# Refining an antibody against lachrymatory-factor synthase

A helix glutamate stands out at this site on lachrymatory-factor synthase from Pooideae, because both chains of the starting antibody Fv reach it. Around it lie basic side chains, small hydrophobic ones and a proline-bearing loop.

Target sequence: MEKVTQESEQQAWQGAVEALLPSTPAAAAWPHLASFCALHRYLSGVDVCERVAGEDGHPGCVRYVASRAAPAPGEEDQDQHEAAPAAIATWAREELLELDDAARRLSYAVVGSNMGFGRYVATMMVVEEETEAAGCKLVWEFECEPVQGWSRDGLVGYLETTVKSMAARIVEAAAD

Starting Fv: VH: QVQLVQSGAEVKKPGSSVKVSCKASGYTIRTVGMHWVRQAPGQGLEWIGYIAAFNDLIEYNQKFKDKATITADESTNTAYMELSSLRSEDTAVYYCARLRGKDNYWGQGTLVTVSS VL: DIQMTQSPSTLSASVGDRVTITCSASSSVYKLHWYQQKPGKAPKLLIYTASKLASGVPARFSGSGSGTEFTLTISSLQPDDFATYYCHQSDSGSRTFGQGTKVEVK

Predicted structure:
């Protein structure tokens, strides 16, 4: 019988991904990241982003983020949508743990999800490059238990794509 | 001063391909994203896609993901959009654009005509 | 995709008129922009993020609205303002435009 080892480290996953914002000062980028309950403005795959507890921008604030299923072929024809919105496909509740405007850093934890998350904590920050003219970068650090239904490399790849997409949309929003 | 200058008009047969160029001056294309937008005759504007070379990111409107290929050549400061398997419905003016909040610059447009 | 519907499709007006064009979105939009386009020319940005006036745009242009309903207003129409106007959302990945509103001489 193959031994089930609880003594082996679960291979807790940790890492960091980053994206460049070479045309954007850190001070211009940070307010967009710090808008904790407005995540959907910067991620095209997020259909719902709502505050469900606490005060926005303060530790203890919880955001509900969700994506709806795309209509299946033929569902649009049936008028089966009788004014009801499309079903939620994936969701997470994320609690803000810290937001530090001076450090341009926030951290949050997943506190509920249907995407296989156990313990998951992330830190996101905007970091100045060596010169102000070089702009900034967005850094997304994470530590978690293995995510059900995922590989570590799969999660890292998803986070890499996501942070780059966020950065591009922040660059567009911050040119003010 | 920022300028975007596109390649000239093209007349193409159905089933062929075309590659439209957009040469930037006054900035380096790696530092700011480049959008592509089309306008069929007498019609409105449609967003095709976006390249953010600074992160090696390319995003497409789902409608165009199998039609358009967006690239950039940083050594010539030129963005490209290639359209494949051309159909008469692809007849349009194609624009490149730098769209960043109030920072908004458009190329002059490239007419692509697809006819047999 | 967020659908953008403009009203009216065509508007006849005289110099000096107050012109109002509306844009309705199928779901909430934050980054809503207004463009002007004349025949044979690229679009020109007028208003970004619902209400902010672009550089070099005359003060007679203004934008308002939030959520799903937005308005472009020209307070006193000038000869240079006969053109087609588009709303554009850049919140979603598809980045949709309205179908356009042509403002013509009455």
């Amino acid at each position: 019988m193959e031994k089930v080892t609880q003594e082996s480290e679960q291979q807790a996953w940790q890492g960091a991904v980053e994206a460049l914002l070479p045309s954007t000062p850190a001070a211009a980028a940070w307010p967009h990241l710090a808008s904790f309950c407005a995540l959907h403005r910067y991620l095209s795959g997020v259909d719902v982003c709502e505050r469900v507890a606490g005060e926005d921008g303060h530790p203890g604030c919880v955001r509900y983020v969700a994506s709806r299923a795309a209509p299946a072929p033929g569902e649009e024809d049936q008028d089966q949508h009788e004014a009801a919105p499309a079903a939620i496909a994936t969701w997470a509740r994320e609690e803000l743990l810290e937001l530090d405007d001076a450090a341009r850093r926030l951290s949050y934890a997943v506190v509920g999800s249907n995407m296989g998350f156990g313990r998951y904590v992330a830190t996101m920050m905007v970091v100045e490059e060596e010169t102000e003219a070089a702009g900034c970068k967005l850094v997304w650090e994470f530590e978690c238990e293995p995510v059900q239904g995922w590989s570590r490399d799969g999660l890292v790849g998803y986070l890499e794509t996501t942070v780059k997409s966020m950065a591009a949309r922040i660059v567009e929003a911050a040119a003010d | 001063q920022v300028q975007l200058v596109q390649s000239g008009a093209e007349v193409k047969k159905p089933g062929s391909s075309v590659k439209v160029s957009c040469k930037a001056s006054g900035y380096t294309i790696r530092t700011v994203g480049m959008h592509w937008v089309r306008q069929a005759p007498g019609q409105g504007l449609e967003w095709i896609g976006y390249i953010a070379a600074f992160n090696d990111l390319i995003e497409y409107n789902q409608k165009f993901k199998d039609k358009a290929t967006i690239t950039a050549d940083e050594s010539t400061n030129t963005a490209y959009m290639e359209l494949s398997s051309l159909r008469s419905e692809d007849t349009a003016v194609y624009y490149c654009a730098r769209l960043r909040g109030k920072d908004n610059y458009w190329g002059q447009g490239t007419l692509v005509t697809v006819s047999s | 995709d967020i659908q953008m519907t403009q009203s009216p499709s065509t508007l006849s007006a005289s110099v000096g008129d107050r012109v109002t064009i509306t844009c309705s979105a199928s779901s909430s939009v934050y980054k809503l922009h207004w463009y002007q386009q004349k025949p044979g020319k690229a679009p020109k940005l007028l208003i970004y993020t619902a209400s902010k006036l672009a550089s070099g745009v005359p003060a007679r242009f203004s934008g308002s609205g939030s959520g799903t309903e937005f308005t472009l207003t020209i307070s006193s129409l000038q000869p240079d303002d006969f053109a087609t106007y588009y709303c554009h959302q850049s919140d979603s990945g598809s980045r949709t435009f309205g179908q356009g509103t042509k403002v013509e001489v009455k």

All structures and binding outcomes here are computer predictions, not measurements. Numbering is sequential along each chain. Antibody residues are marked heavy or light, and unmarked residues belong to the target.

The glutamate, Glu172, initially hydrogen-bonds to heavy His35 and forms a salt bridge with light Arg95. Each design is built on the current lead and compared with it.

## Heavy Phe54Tyr/Leu57Tyr

Problem: What do these CDR-H2 tyrosines do to the starting antibody?

Solution: Predicted affinity is higher, and this design becomes the current lead. Heavy Tyr54 keeps Pro22 and trades Ala168 for Leu20. Heavy Tyr57 adds Thr161 to leucine's contacts with Lys164 and Ser165. Broader aromatic coverage may help, though neither replacement is isolated.

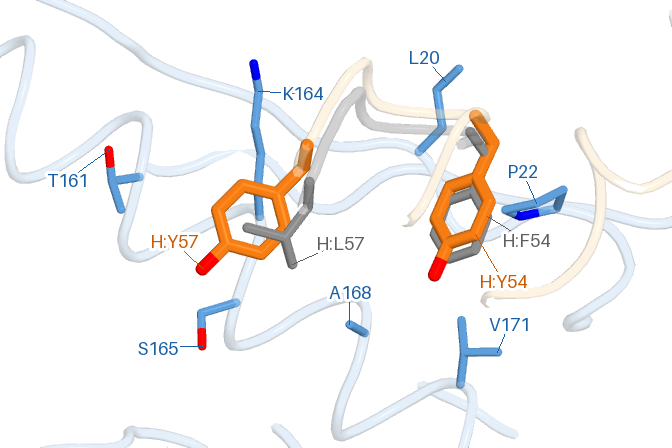
Heavy Phe54Tyr/Leu57Tyr near Leu20, Pro22, Thr161 and Lys164, with old side chains gray, new ones orange and target residues blue. Throughout, dashed lines are the polar contacts of just the one model drawn; only those that persist from model to model count as bonds in the text.

## Heavy Arg30Ser/light Gly93Ala

Problem: How do these CDR-H1 and CDR-L3 replacements fare?

Solution: The design is predicted to bind better, and both carry forward. Heavy Ser30 grazes Pro22, whereas arginine had no stable partner. Light Ala93, like glycine, only brushes Ser44 and Arg169. The benefit may be indirect, since heavy Thr31 now rests against Pro22 and light Lys31 against Arg41.

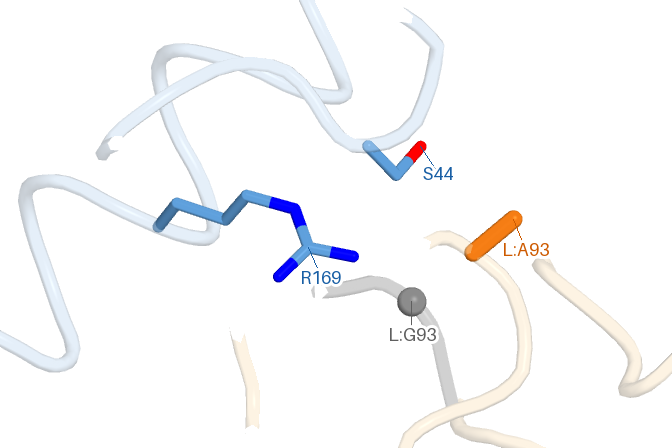
Light Gly93Ala beside Ser44 and Arg169.

## Heavy Asn55Val/Arg100Pro

Problem: What follows when polar residues in CDR-H2 and CDR-H3 become nonpolar?

Solution: Predicted binding is reduced. Heavy Val55 still contacts Ala19, Leu20 and Lys164 but loses asparagine's hydrogen bonds. Heavy Pro100 retains Glu172, giving up arginine's hydrogen bonds to Thr24 and the Val171 backbone and its salt bridge to Asp176. Packing alone apparently cannot compensate.

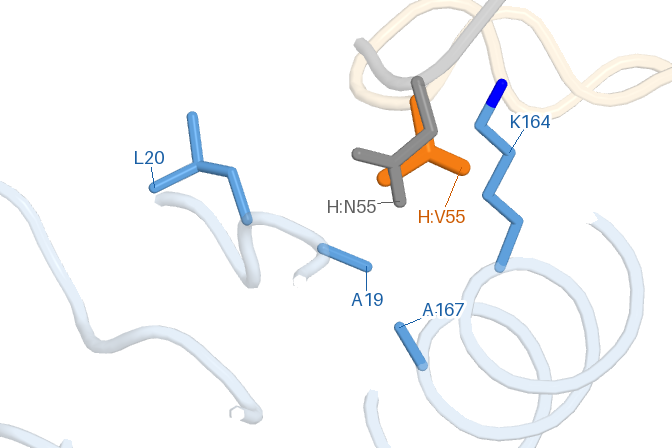
Heavy Asn55Val among Ala19, Leu20 and Lys164.

## Heavy Ala52Met/Arg100Leu

Problem: How do these hydrophobic side chains affect binding?

Solution: Predicted affinity is much lower. Heavy Met52 presses against Ala168, which alanine only skims. Heavy Leu100 lies on Val171 and Ala175 without arginine's polar bonds. Their loss is a plausible cause, although methionine may also crowd the helix.

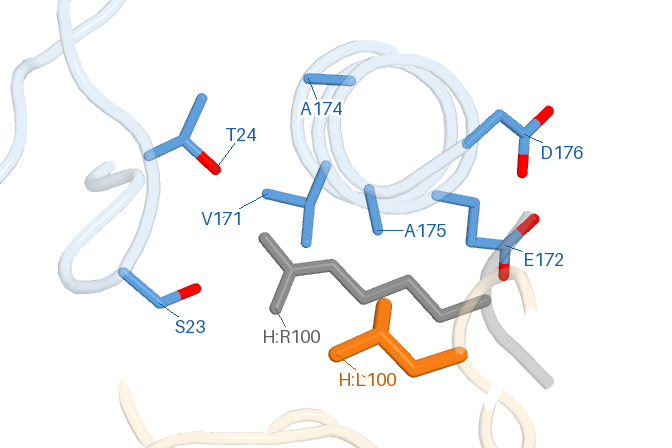
Heavy Arg100Leu near Thr24, Val171, Ala175 and Asp176.

## Heavy Tyr57Arg/light Arg95Leu

Problem: What happens when CDR-H2 gains an arginine and CDR-L3 loses one?

Solution: The pair is expected to reduce affinity sharply. Light Leu95 escapes arginine's repulsion from Arg169 but forfeits the Glu172 salt bridge and has no stable contact. Heavy Arg57 keeps tyrosine's partners, Lys164 and Ser165, placing positive charge beside a lysine. Either change could be costly.

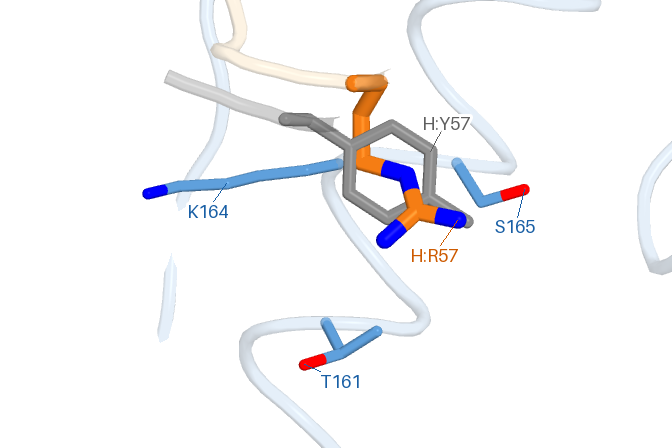
Heavy Tyr57Arg beside Lys164 and Ser165.

## Heavy Thr31Ile/Tyr50Asn

Problem: What comes of enlarging a CDR-H1 residue while shrinking one in CDR-H2?

Solution: Predicted binding is essentially unchanged, so the current lead stays. Heavy Ile31 moves from Pro22 to Ser23, adding a hydrogen bond through its own backbone. Heavy Asn50 largely releases Ala168, but heavy Tyr57 takes up that contact, perhaps compensating.

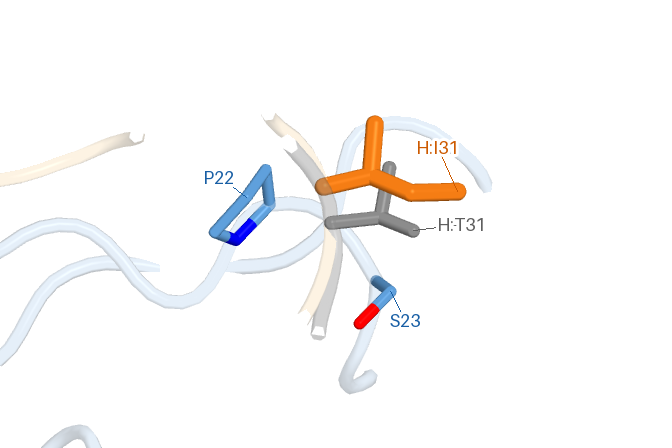
Heavy Thr31Ile beside Pro22 and Ser23.

## Heavy Tyr57Phe/light Ala93Thr

Problem: What is the effect of removing one hydroxyl and adding another?

Solution: Predicted affinity stays about level, and neither replacement is kept. Heavy Phe57 covers Lys164 and Ser165 as tyrosine does, suggesting that the hydroxyl is dispensable in this pose. Light Thr93 remains marginal to Ser44 and Arg169.

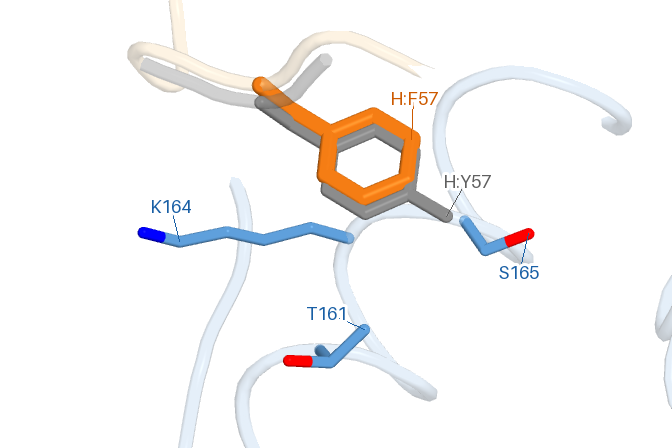
Heavy Tyr57Phe against Lys164 and Ser165.

## Heavy Tyr50Asn/light Ser90Asp

Problem: How does this asparagine fare alongside a new CDR-L3 acid?

Solution: The design is predicted to bind about as well as the current lead, which remains. Heavy Tyr57 again covers Ala168 as heavy Asn50 withdraws. Light Asp90 preserves serine's backbone hydrogen bond to Arg169 but sits near the like-charged Glu172, with no new salt bridge.

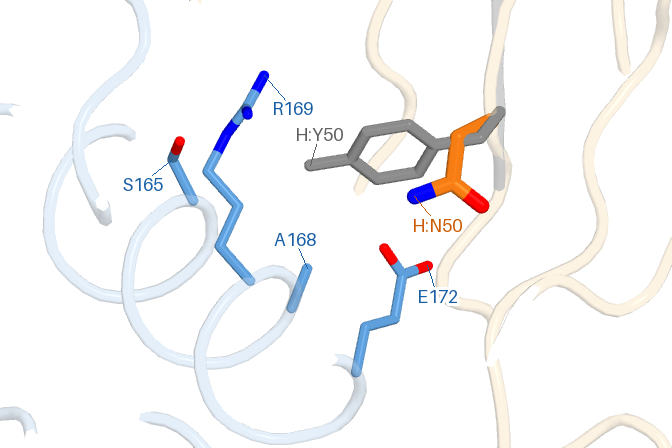
Heavy Tyr50Asn near Ala168 and Glu172.

## Heavy Tyr54Phe/Glu59Asp

Problem: What do these conservative CDR-H2 replacements do?

Solution: They are expected to reduce affinity. Heavy Phe54 keeps Pro22 but leaves Leu20 for Ala168 and Val171. Heavy Asp59 loses glutamate's salt bridge to Arg169 and merely grazes Ser44. The shorter acid probably lacks reach, though the blame may be shared.

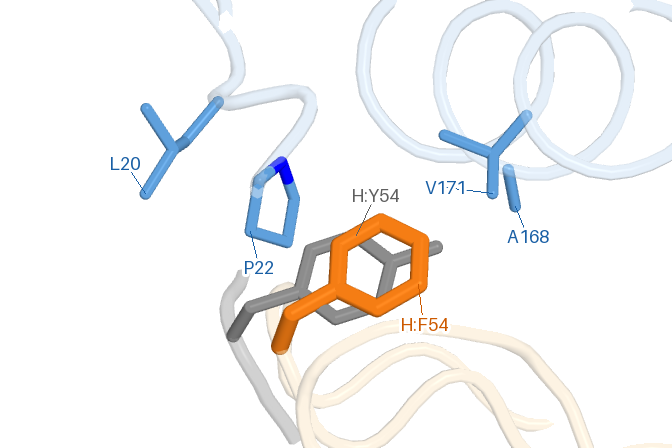
Heavy Tyr54Phe among Leu20, Pro22, Ala168 and Val171.

## Heavy Tyr54Ile/Leu99Tyr

Problem: What results when a ring leaves CDR-H2 and another enters CDR-H3?

Solution: Predicted affinity is lower. Heavy Ile54 retains Leu20 and Pro22, and heavy Tyr99 is as marginal to Glu172 as leucine, so these contacts explain little. Nearby, heavy Asn55 loses its packing on Leu20 and heavy Arg100 its hydrogen bond to Val171.

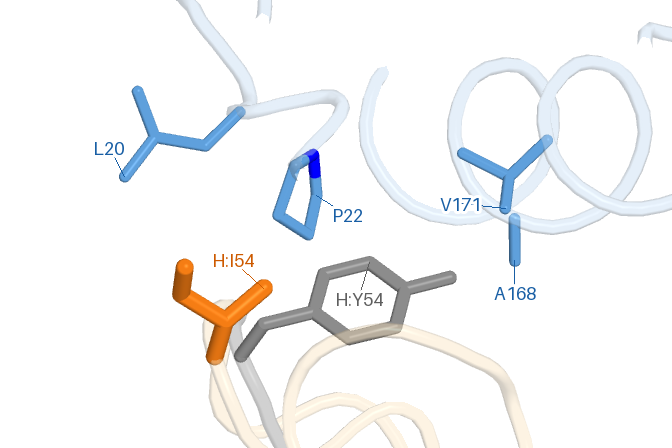
Heavy Tyr54Ile beside Leu20 and Pro22.

## Light Tyr30Trp/Ser92Pro

Problem: How do a larger CDR-L1 ring and a CDR-L3 proline affect binding?

Solution: The pair is expected to enhance affinity and gives the new current lead. Light Trp30 extends tyrosine's Arg41 contact to His32 and Ala173. Light Pro92 lies against Arg41 and Arg169, where serine made only glancing contacts. Both rings plausibly suit the arginines' hydrocarbon stems. The pose also shifts: the backbones of heavy Thr31 and heavy Gly33 hydrogen-bond to Ser23 and Glu172, respectively.

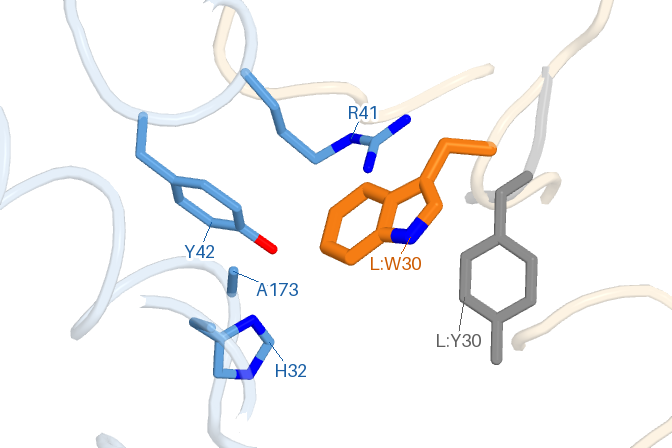
Light Tyr30Trp near His32, Arg41 and Ala173, with the old binder overlaid on the new pose.

## Heavy Ser30Gly/Ala52Thr

Problem: How does the current lead respond to these small heavy-chain replacements?

Solution: Predicted binding is reduced. Heavy Gly30 skims Pro22 like serine, while heavy Thr52 contacts Ala168 more fully than alanine. The contacts do not explain the decline; crowding or a looser CDR-H1 is possible.

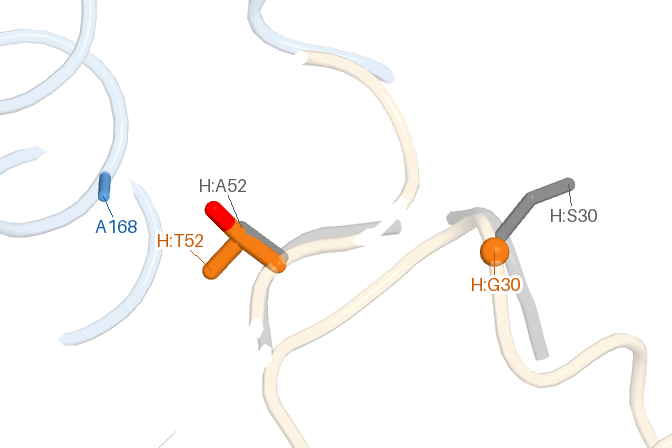
Heavy Ser30Gly/Ala52Thr, shown with Ala168.

## Heavy Tyr54Ile/Asp103Phe

Problem: What happens when this isoleucine accompanies a CDR-H3 phenylalanine?

Solution: The design is predicted to bind far worse. Heavy Ile54 keeps Pro22 but loses Val171, which tyrosine reaches in the shifted pose. Heavy Phe103 settles on Ala175, scarcely touched by aspartate. Heavy Tyr50 also releases Ala168 and heavy Tyr57 releases Lys164, suggesting wider disruption.

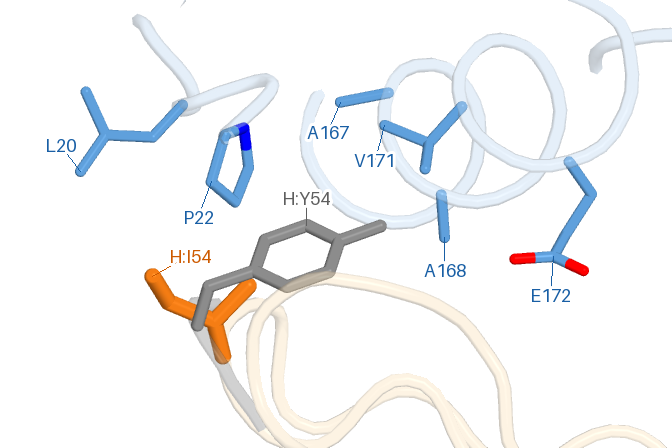
Heavy Tyr54Ile near Pro22 and Val171.

## Heavy His35Asn/light Pro92Trp

Problem: What do a smaller CDR-H1 residue and a bulkier CDR-L3 residue do?

Solution: Predicted affinity falls. Heavy Asn35 loses histidine's hydrogen bond to Glu172, and heavy Gly33 loses its bond there too. Light Trp92 leaves Arg41 and Arg169 for His40, Val46 and Asp47. That new surface apparently does not offset the losses.

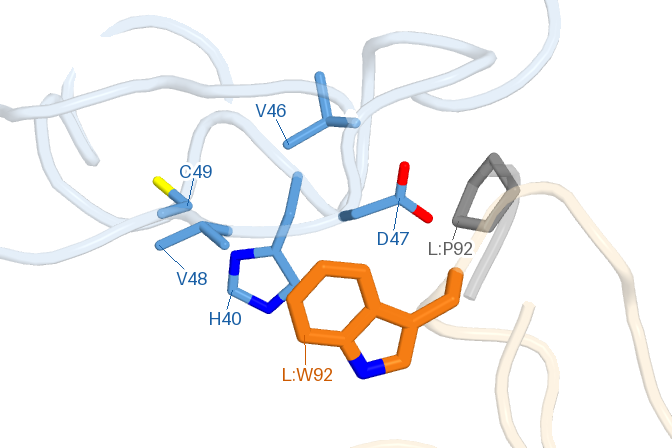
Light Pro92Trp near His40, Val46 and Asp47, with the old binder overlaid on the new pose.

## Heavy Gly33Tyr/light Asp91Gln

Problem: How does adding a CDR-H1 ring while neutralizing a CDR-L3 acid fare?

Solution: Predicted binding is greatly reduced. Heavy Tyr33 contacts Glu172 and hydrogen-bonds to it, replacing glycine's backbone bond, while heavy Tyr50 loses contact with that glutamate. Light Gln91 touches Arg41 and Tyr42 but lacks aspartate's salt bridge to Arg41. Crowding, lost charge pairing or both may be responsible.

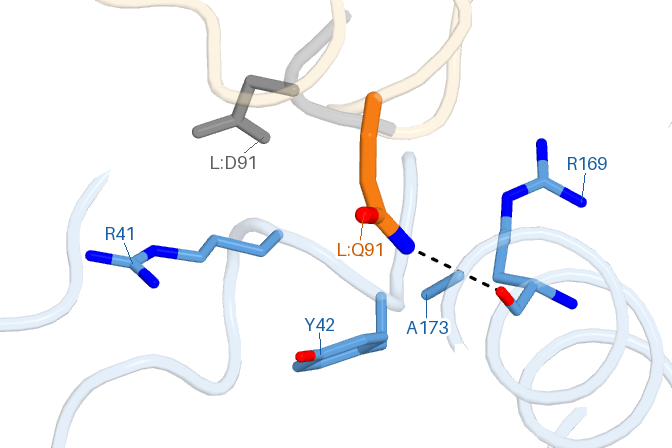
Light Asp91Gln beside Arg41 and Tyr42.

## What the target asks of a binder

The best design carries heavy Arg30Ser/Phe54Tyr/Leu57Tyr and light Tyr30Trp/Ser92Pro/Gly93Ala. It is predicted to bind far better than the start, with a confidently modelled interface.

Final Fv: VH: QVQLVQSGAEVKKPGSSVKVSCKASGYTISTVGMHWVRQAPGQGLEWIGYIAAYNDYIEYNQKFKDKATITADESTNTAYMELSSLRSEDTAVYYCARLRGKDNYWGQGTLVTVSS VL: DIQMTQSPSTLSASVGDRVTITCSASSSVWKLHWYQQKPGKAPKLLIYTASKLASGVPARFSGSGSGTEFTLTISSLQPDDFATYYCHQSDPASRTFGQGTKVEVK

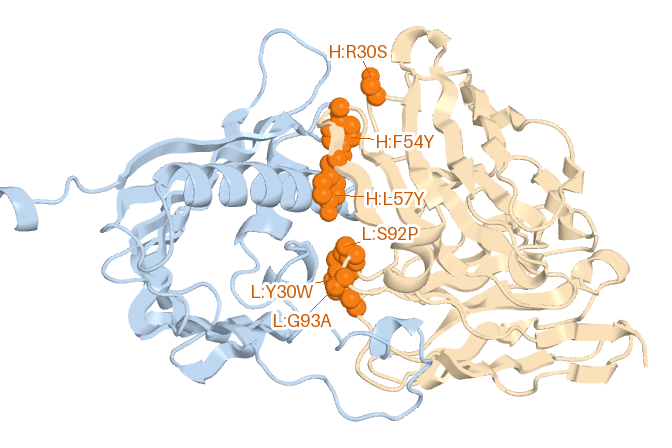
The final complex, with the target pale blue, the binder pale orange and side chains that differ from the start as orange spheres.

Because replacements come in pairs, individual preferences are inferences. The predictions favor hydrogen-bond donors around Glu172, supplied by heavy His35 and the backbone of heavy Gly33. They also favor acids facing the target's arginines: heavy Glu59 for Arg169 and light Asp91 for Arg41. Heavy Arg100 and heavy Asn55 combine packing with hydrogen bonds to the backbones of Val171 and Leu20, respectively.

Rings suit the surrounding surface: heavy Tyr54 over Pro22 and Val171, an aromatic at heavy 57 along Lys164 and Ser165, light Trp30 across His32, Arg41 and Ala173, and light Pro92 against Arg41 and Arg169. Heavy 31, heavy 50 and light 93 appear more tolerant in the earlier pose.

The predictions argue against nonpolar substitutes for heavy Arg100 or light Arg95, a shorter acid at heavy 59, isoleucine at heavy 54, and extra bulk at heavy 33 or heavy 52. Added packing does not appear to repay a lost salt bridge at this site.